The target was the peptide methionine sulfoxide reductase MsrA from Bacillales.

Target sequence: MFQGYQTVEDMIKKYNPQAETVETATFGMGCFWGPEAMFGSMQGVLRTRVGFAGGTSPKPTYRHMGDHTETVEIDFDPTIISYEEILRKFWQNHYPNRGNYKGRQYISMLRYRSGQQKEAIKKVRKEMERNLGEAIETEIAEYENFTMADERHQKYYLKRYPNTLQQLQDLFPKPELLIDSTFAARLNGFVKGYGKLRLLKNEIALWNIDVEDREVLLNKLETIKW

Starting minibinder sequence: MEEKILEEFLEIAEEAIEEDDEDAYDDVIHFFMDEMGDKEELKEFKFMFENGIDEERLFEMLRDRLKDDRDVSDRRIERFFEFLRPFFEEVLDE

Folding the sequences together gives this model.
């Protein structure tokens, strides 16, 4: 099957837009299913994943997460979308002063990965506090770790369309290829109501991948059954 | 409740009720936390659920989706509702 392909790296590049610089944002804003879909729909976001971070207990899982928080990580191209734009989307799409229901599972949380991200958080928090009219209680700290949730949680809303998943197998024959794909991130957002297929087609037509691979993706969008 | 969100809820709830298992019920709670977002929305849903204003309709909608004997389906739906009540109580006690 893969005799014509050189590496897993070659397969990843086939259907995913490439960026010279990739930045990662790590945050919690309640249940991670919806935010993965919302951020996955945004132009400039390359990959999404969900899991657990911010706690101290070892080896968190969905059923036994200890003091960790449900967390989304996104990889993005900072020349297309800024970390500040991600922060505005983050705070505009949840109430950040959440209680302690289920301990820390659903808190509002930011984990910065650089001094630049830390400074952006300070700037945008002030802006959002003026808009909210109260102090923002989002837990802000330096990034330390992230534990990926089980496969069933990745692209949760897309995976509720088994017909579509079957139709994607010729492009993404392994689960990890699908989970890490930009195409799946966009479709996960689309099925949740973010964006439109026409706009996604326009975006894919501009992805910096081989023309024939763009045409494969565009044809898939034209023929997909939901 | 938006029609699309209600249909997603019914699908997830049906699956959990058929499994008749607390781990499956947790997925429904996770869905509520995804869709309703904060304590105020959850309080409103809890009020409707506990006071039975829409509980009877919801029960019948779930019964109509399940394909088992009526007695089996009703018992499973009742266990599901009993599971959900403490979740909403915990949200309010904080």
């Amino acid at each position: 099957m893969f005799q014509g392909y050189q590496t897993v790296e070659d397969m990843i590049k086939k259907y995913n837009p490439q960026a010279e610089t990739v930045e990662t944002a790590t945050f919690g804003m309640g249940c991670f299913w919806g935010p993965e879909a919302m951020f996955g729909s945004m132009q400039g976001v390359l990959r999404t994943r969900v899991g657990f971070a911010g706690g101290t207990s070892p080896k968190p899982t969905y059923r036994h997460m200890g003091d960790h928080t449900e967390t989304v990580e996104i990889d993005f191209d900072p020349t297309i979308i800024s970390y500040e734009e991600i922060l505005r989307k983050f705070w505009q799409n949840h109430y950040p002063n959440r209680g302690n229901y289920k301990g820390r599972q659903y808190i509002s949380m930011l984990r910065y990965r650089s001094g630049q991200q830390k400074e952006a958080i300070k700037k945008v928090r002030k802006e959002m506090e003026r808009n909210l009219g109260e102090a923002i209680e989002t837990e802000i700290a330096e990034y330390e770790n992230f534990t990926m949730a089980d496969e069933r949680h990745q692209k949760y809303y897309l995976k509720r369309y088994p017909n579509t998943l079957q139709q994607l197998q010729d492009l993404f024959p392994k689960p990890e290829l699908l989970i890490d794909s930009t195409f799946a991130a966009r479709l996960n957002g689309f099925v949740k109501g973010y964006g439109k297929l026409r706009l996604l087609k326009n975006e894919i037509a501009l992805w910096n991948i081989d023309v024939e691979d763009r045409e494969v993706l565009l044809n898939k969008l034209e023929t997909i059954k939901w | 409740m938006e029609e699309k969100i209600l249909e997603e809820f019914l699908e997830i709830a049906e699956e959990a009720i058929e499994e008749d298992d607390e781990d499956a019920y947790d997925d429904v709670i996770h869905f509520f936390m995804d869709e309703m977002g904060d304590k105020e929305e959850l309080k409103e849903f809890k009020f409707m659920f506990e006071n039975g204003i829409d509980e009877e309709r919801l029960f019948e909608m779930l019964r109509d989706r399940l394909k088992d004997d009526r007695d089996v389906s009703d018992r499973r739906i009742e266990r599901f509702f009993e599971f959900l009540r403490p979740f909403f109580e915990e949200v309010l006690d904080e």

All structures and effects on binding described here were computed, and none has been tested by experiment.

Trial 1 made the mutation D34T in binder helix 2. The predicted effect was negative. Asp34 had rested against target Cys31, Trp33 and Tyr157, hydrogen bonding to Tyr157 and the Gly34 backbone. The mutant could not be placed reliably, so its contacts were unknown, but threonine probably could not replace the carboxylate. The starting design remained the parent.

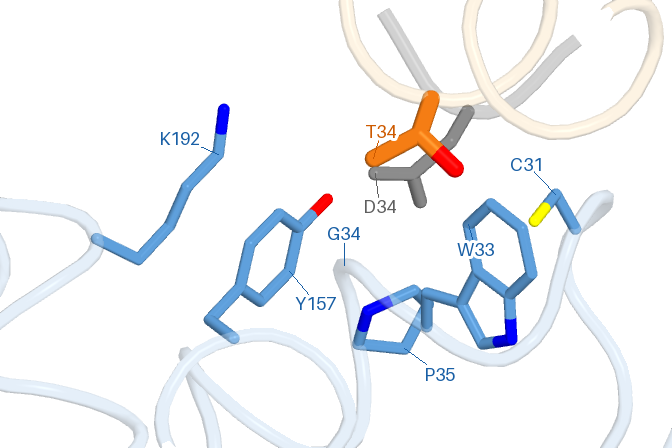
D34T near target Cys31, Trp33, Gly34 and Tyr157, with the old side chain gray, the new one orange and target residues blue. Dashes in these pictures mark polar contacts in a single prediction; the text counts only contacts that most of the models share.

Trial 2 combined D26E in helix 2 with G37Q in the following loop. The modelled interface improved, and this design became the parent. Asp26 had formed a salt bridge with target Arg63; the longer Glu26 lay against Tyr62 and Arg63 and paired with Lys102. Gln37 kept glycine's backbone hydrogen bond to target Arg98, bonded to the Cys31 backbone and made a backbone-to-backbone bond with Tyr95. Either mutation could have supplied the gain.

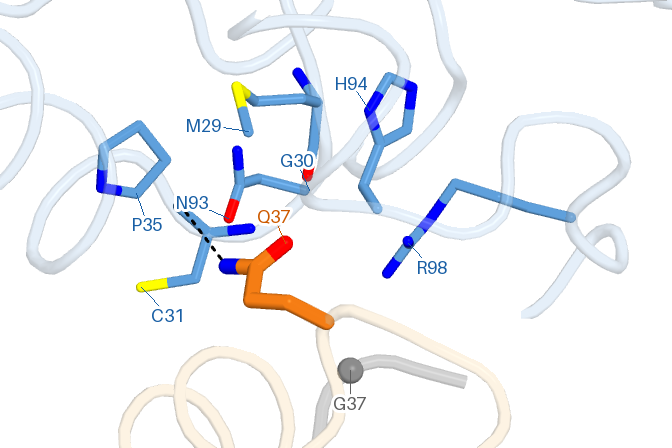
G37Q with target Cys31, Asn93, His94 and Arg98.

Trial 3 paired E15Q in helix 1 with D23Y in helix 2. By the model, this design was less likely to bind, and it was dropped. Binder Glu15 and Asp23 had formed salt bridges with target Arg160 and Arg63, respectively. No dependable complex emerged. Removing negative charge opposite these arginines was a plausible cause, though the mutations were not separated.

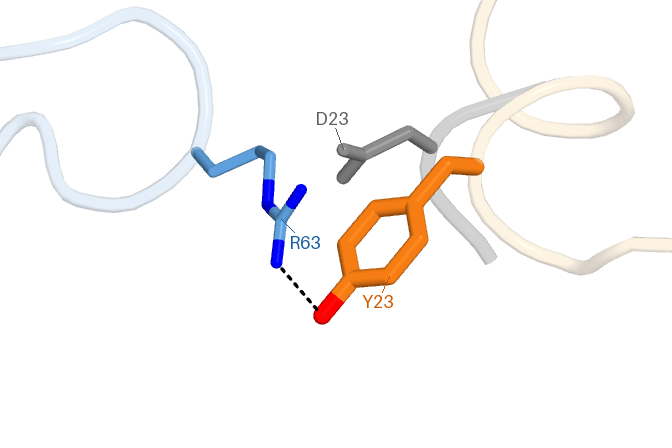
D23Y beside target Arg63.

Trial 4 introduced D27N in helix 2 and E90Q in helix 5. The modelled interface deteriorated, and the parent was kept. Asp27 had touched target Trp33, hydrogen bonded to Tyr62 and formed a salt bridge with Arg152, while binder Glu90 lay against target Tyr101. The mutant's placement was uncertain. Neutral asparagine cannot form a salt bridge, which may have mattered, but the pair left the cause open.

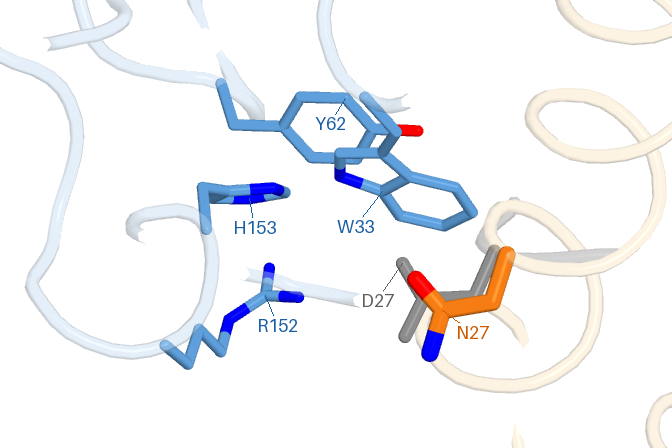
D27N among target Trp33, Tyr62, Arg152 and His153.

In trial 5, H30N in helix 2 accompanied E90Q. The predicted effect was positive, and both were carried forward. His30 had contacted target Cys31, Phe32, Trp33, Tyr62, Glu70 and Tyr106, hydrogen bonding to Glu70. The smaller Asn30 stayed against Cys31, Trp33 and Tyr62 and bonded to both Glu70 and Tyr106, suggesting that an amide suited this pocket. Binder Gln90 remained on target Tyr101 and added a hydrogen bond to the Asn100 backbone. Neither mutation could be credited alone, but E90Q's presence here made D27N the likelier problem in trial 4.

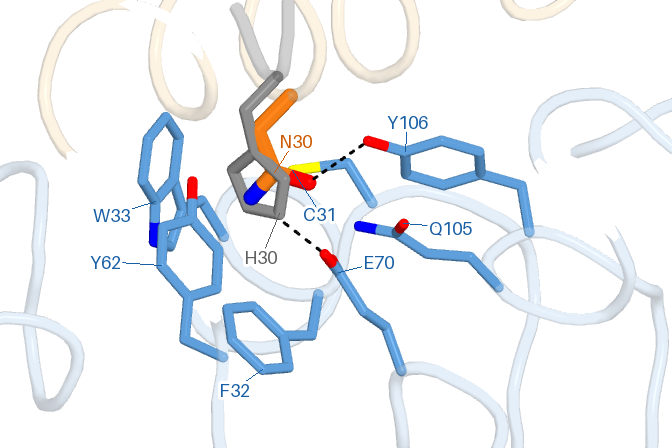
H30N surrounded by target Cys31, Trp33, Tyr62, Glu70 and Tyr106.

Trial 6 tested E35Q in helix 2. The design was more likely to bind, by the model, and replaced the parent. Glu35 had formed a salt bridge with target Lys192, whereas Gln35 only grazed Tyr157. The contacts did not explain the gain, although removing a charge from a very acidic binder may have helped.

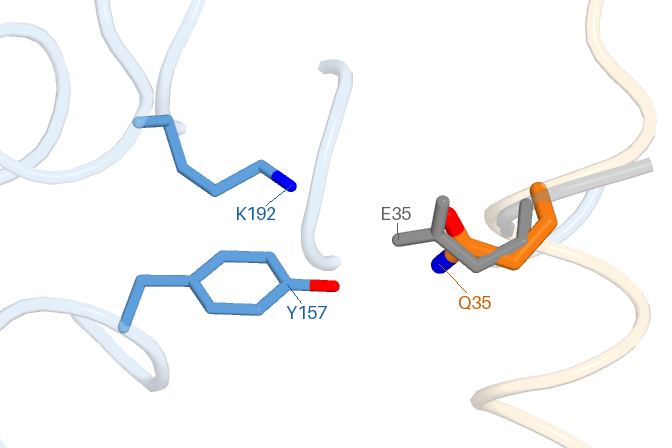
E35Q near target Tyr157 and Lys192.

Trial 7 made F31Y in helix 2. The predicted effect was neutral, so the parent stayed. Both rings only brushed target Trp33 and Tyr157, and the added hydroxyl found no partner on the target. A hydrogen bond appeared between binder Glu94 and target Tyr101 without evident benefit.

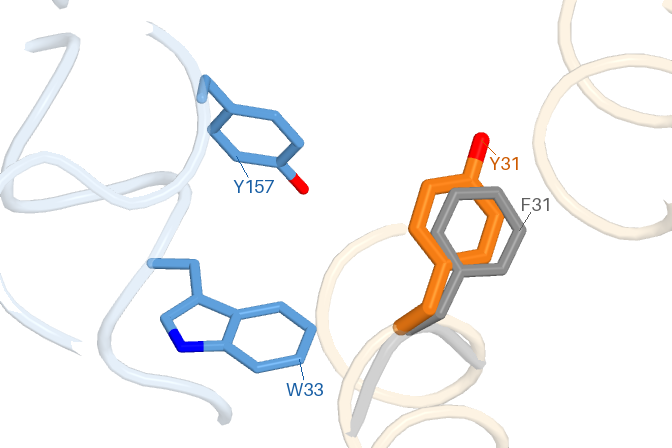
F31Y near target Trp33 and Tyr157.

Trial 8 brought together M33I and Q35Y in helix 2. The modelled interface deteriorated, and neither was retained. Met33 had lain against target Tyr101 and Tyr106; the shorter, branched Ile33 kept Tyr106 but met Gly30 and Cys31 in place of Tyr101. Binder Tyr35 made no lasting target contact, and binder Gln90 lost its bond to target Asn100. Methionine's reach may have been missed, though either mutation could have been responsible.

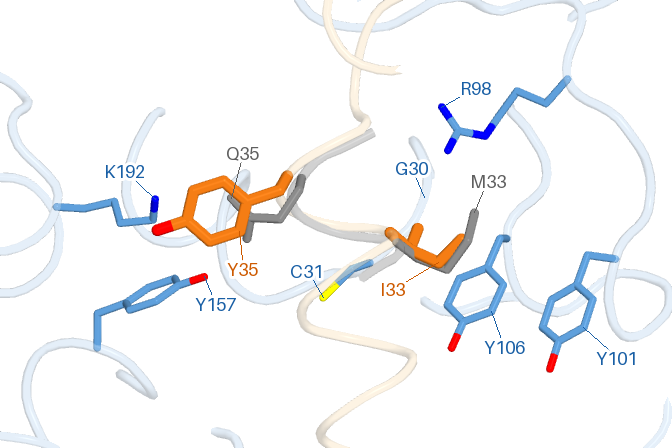
M33I and Q35Y with target Gly30, Cys31, Tyr101, Tyr106 and Tyr157.

Trial 9 lengthened an acidic side chain in helix 2 with D23E. The predicted effect was positive, making this the new parent. Asp23 had touched target Arg63 and formed a salt bridge with it. Glu23 lay along Tyr62 and Arg63 and paired with Arg152 instead. The extra reach apparently outweighed a close approach to the like charge of target Asp150. Binder Glu94 also gained a hydrogen bond to target Tyr101.

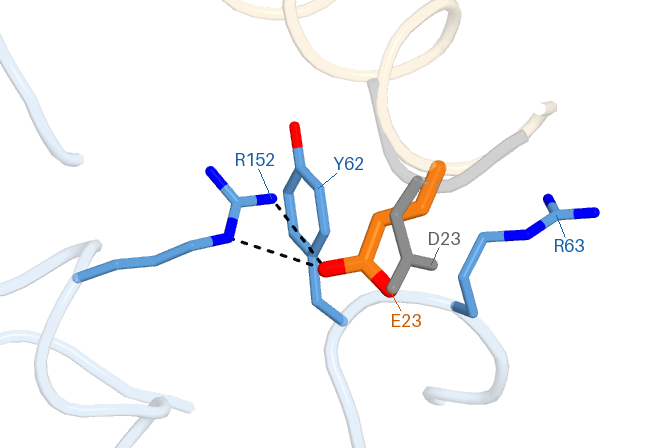
D23E with target Tyr62, Arg63 and Arg152.

Trial 10 placed M36I in the loop after helix 2. The modelled interface was essentially unchanged, and the mutation was left out. Both residues hydrogen bonded to target Arg98 through their backbone, which probably made the side chain unimportant.

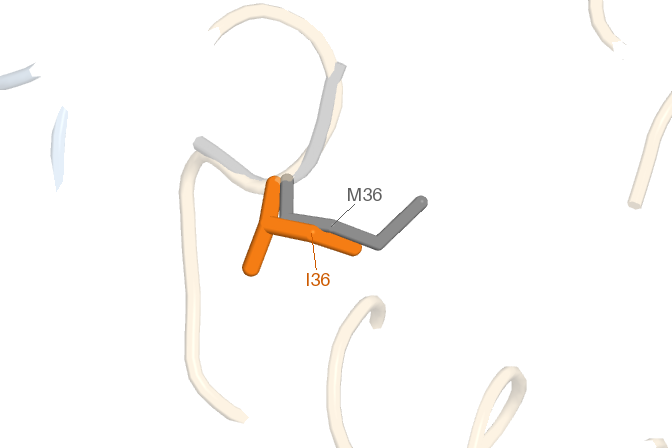
M36I, with no target residue close enough to be drawn.

Trial 11 tried D34S. By the model, the design was far less likely to bind, and it was discarded. Ser34 touched only target Cys31, losing aspartate's contacts with Trp33 and Tyr157 and its hydrogen bonds to Gly34 and Tyr157. Together with D34T, this suggested that a short, neutral hydroxyl side chain lacked the reach or charge needed here.

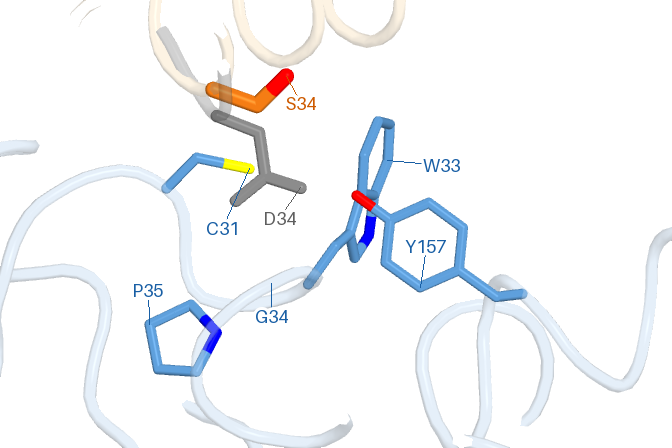
D34S with target Cys31, Trp33, Gly34 and Tyr157.

Trial 12 combined N30A with K39R in helix 3. The predicted effect was strongly negative, and the parent stood. Ala30 touched only target Trp33, giving up asparagine's contacts with Cys31 and Tyr62 and its bonds to Glu70 and Tyr106. Binder residues 23, 26 and 27 also lost interactions with target Tyr62. Binder Arg39 preserved lysine's contact and hydrogen bond with target Tyr95 and added a salt bridge to Glu134. The emptied polar pocket seemed the likelier cause, although N30A was not tested alone.

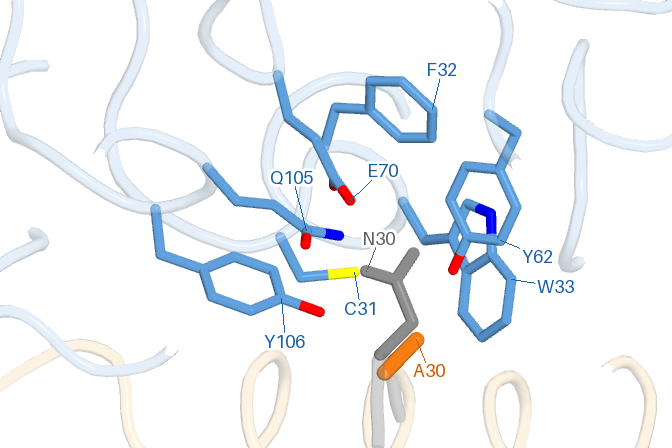
N30A amid target Cys31, Trp33, Tyr62, Glu70 and Tyr106.

Trial 13 joined Q37V in the loop with L42F in helix 3. The design was less likely to bind, by the model, and was set aside. Val37 kept glutamine's backbone bond with target Tyr95. Binder Leu42 had grazed target Tyr101, whereas Phe42 had no persistent target contact, and binder Glu94 lost its bond to Tyr101. These small differences did not clearly explain the outcome or single out either mutation.

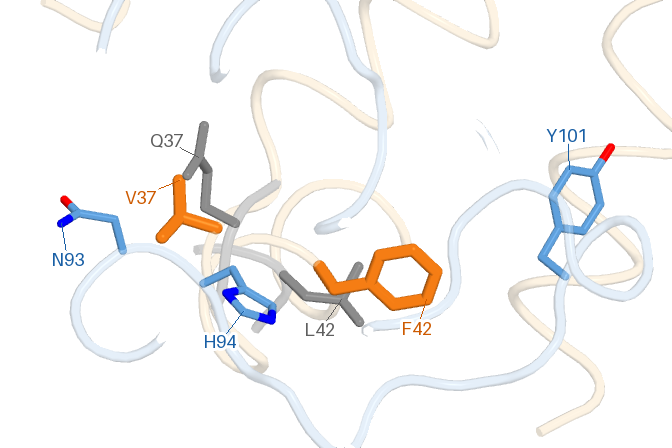
Q37V and L42F with target Asn93, His94 and Tyr101.

Trial 14 made E19A in helix 1. The modelled interface neither improved nor deteriorated appreciably, and the parent was retained. Neither residue maintained contact with the target. Binder Glu94 lost its bond to target Tyr101 here too, suggesting that this bond counted for little.

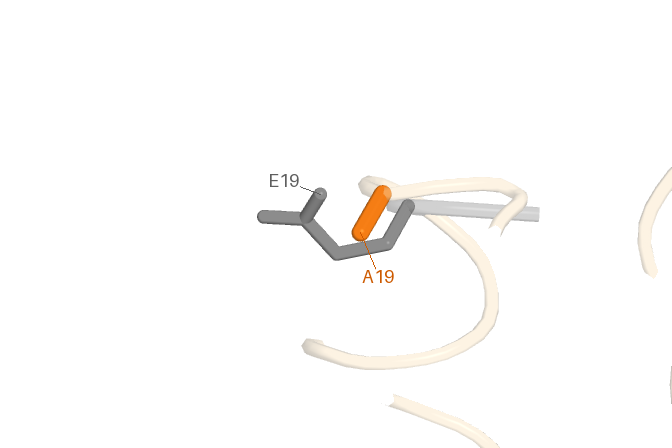
E19A, with no target residue within drawing range.

Trial 15 shortened a helix 2 side chain with I29V. The predicted effect was negative, so isoleucine stayed. Ile29 had contacted target Lys102 and Tyr106, but Val29 reached only Tyr106. Binder Met33 also lost contact with target Tyr101, and binder Phe87 with target Lys102. Removing a single carbon apparently loosened the whole hydrophobic patch.

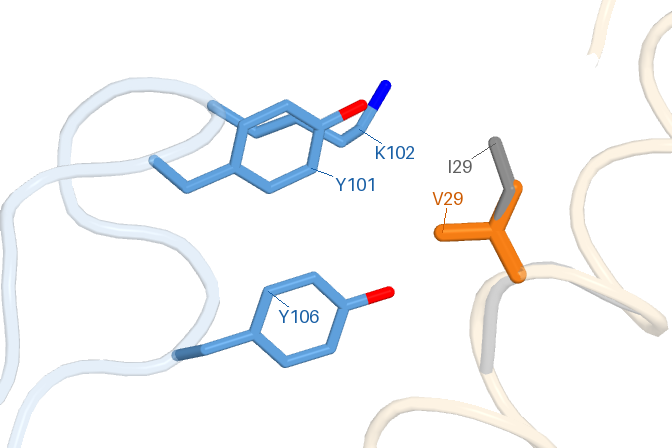
I29V facing target Tyr101, Lys102 and Tyr106.

Trial 16 tested D27E. The modelled interface deteriorated sharply, and the mutation was rejected. Glu27 kept the contact with target Trp33 and the Arg152 salt bridge, and lay against Tyr62 and His153, but lost aspartate's hydrogen bonds to Tyr62. Binder Ile29 also came away from target Lys102 and Tyr106. With charge preserved, the extra length probably disturbed how the helix sat.

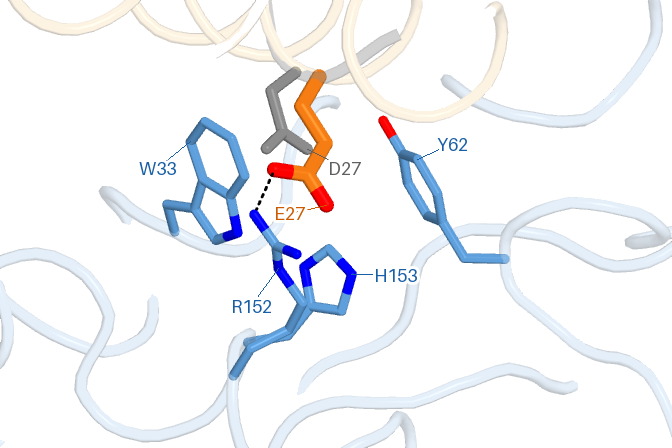
D27E among target Trp33, Tyr62, Arg152 and His153.

The best design was that of trial 9, carrying D23E, D26E, H30N, E35Q, G37Q and E90Q. By the model, it was far more likely to bind than the starting design, and its interface was predicted with confidence.

Final sequence: MEEKILEEFLEIAEEAIEEDDEEAYEDVINFFMDQMQDKEELKEFKFMFENGIDEERLFEMLRDRLKDDRDVSDRRIERFFEFLRPFFEQVLDE

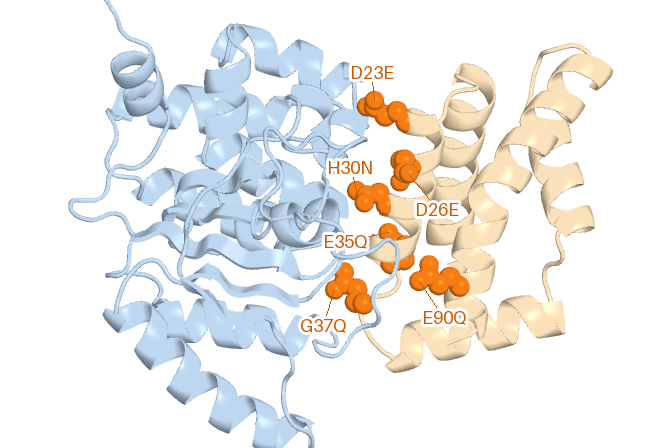
The final complex, with the target pale blue, the binder pale orange and side chains that differ from the start as orange spheres.

The predictions favored an interface carried by binder helix 2, with closely fitted polar residues at its center: Asp27 against target Tyr62 and Arg152, Asn30 bonding to target Glu70 and Tyr106, and Asp34 bonding to target Gly34 and Tyr157. Longer acids suited binder positions 23 and 26, facing target Arg63, Lys102 and Arg152, while neutral glutamine was preferred at binder position 35. Hydrophobic side chains with enough reach, binder Ile29 and Met33, covered target Tyr101, Lys102 and Tyr106, supported by helix 5. Helix 1 acids paired with target Arg160, and the binder's loop met target Tyr95 and Arg98 through its backbone.

The clearest things to avoid were serine or threonine at binder position 34, glutamate at 27 and valine at 29. Evidence from paired mutations also weighed, less firmly, against alanine at 30, isoleucine at 33 and removing the charge at 15, 23 or 27.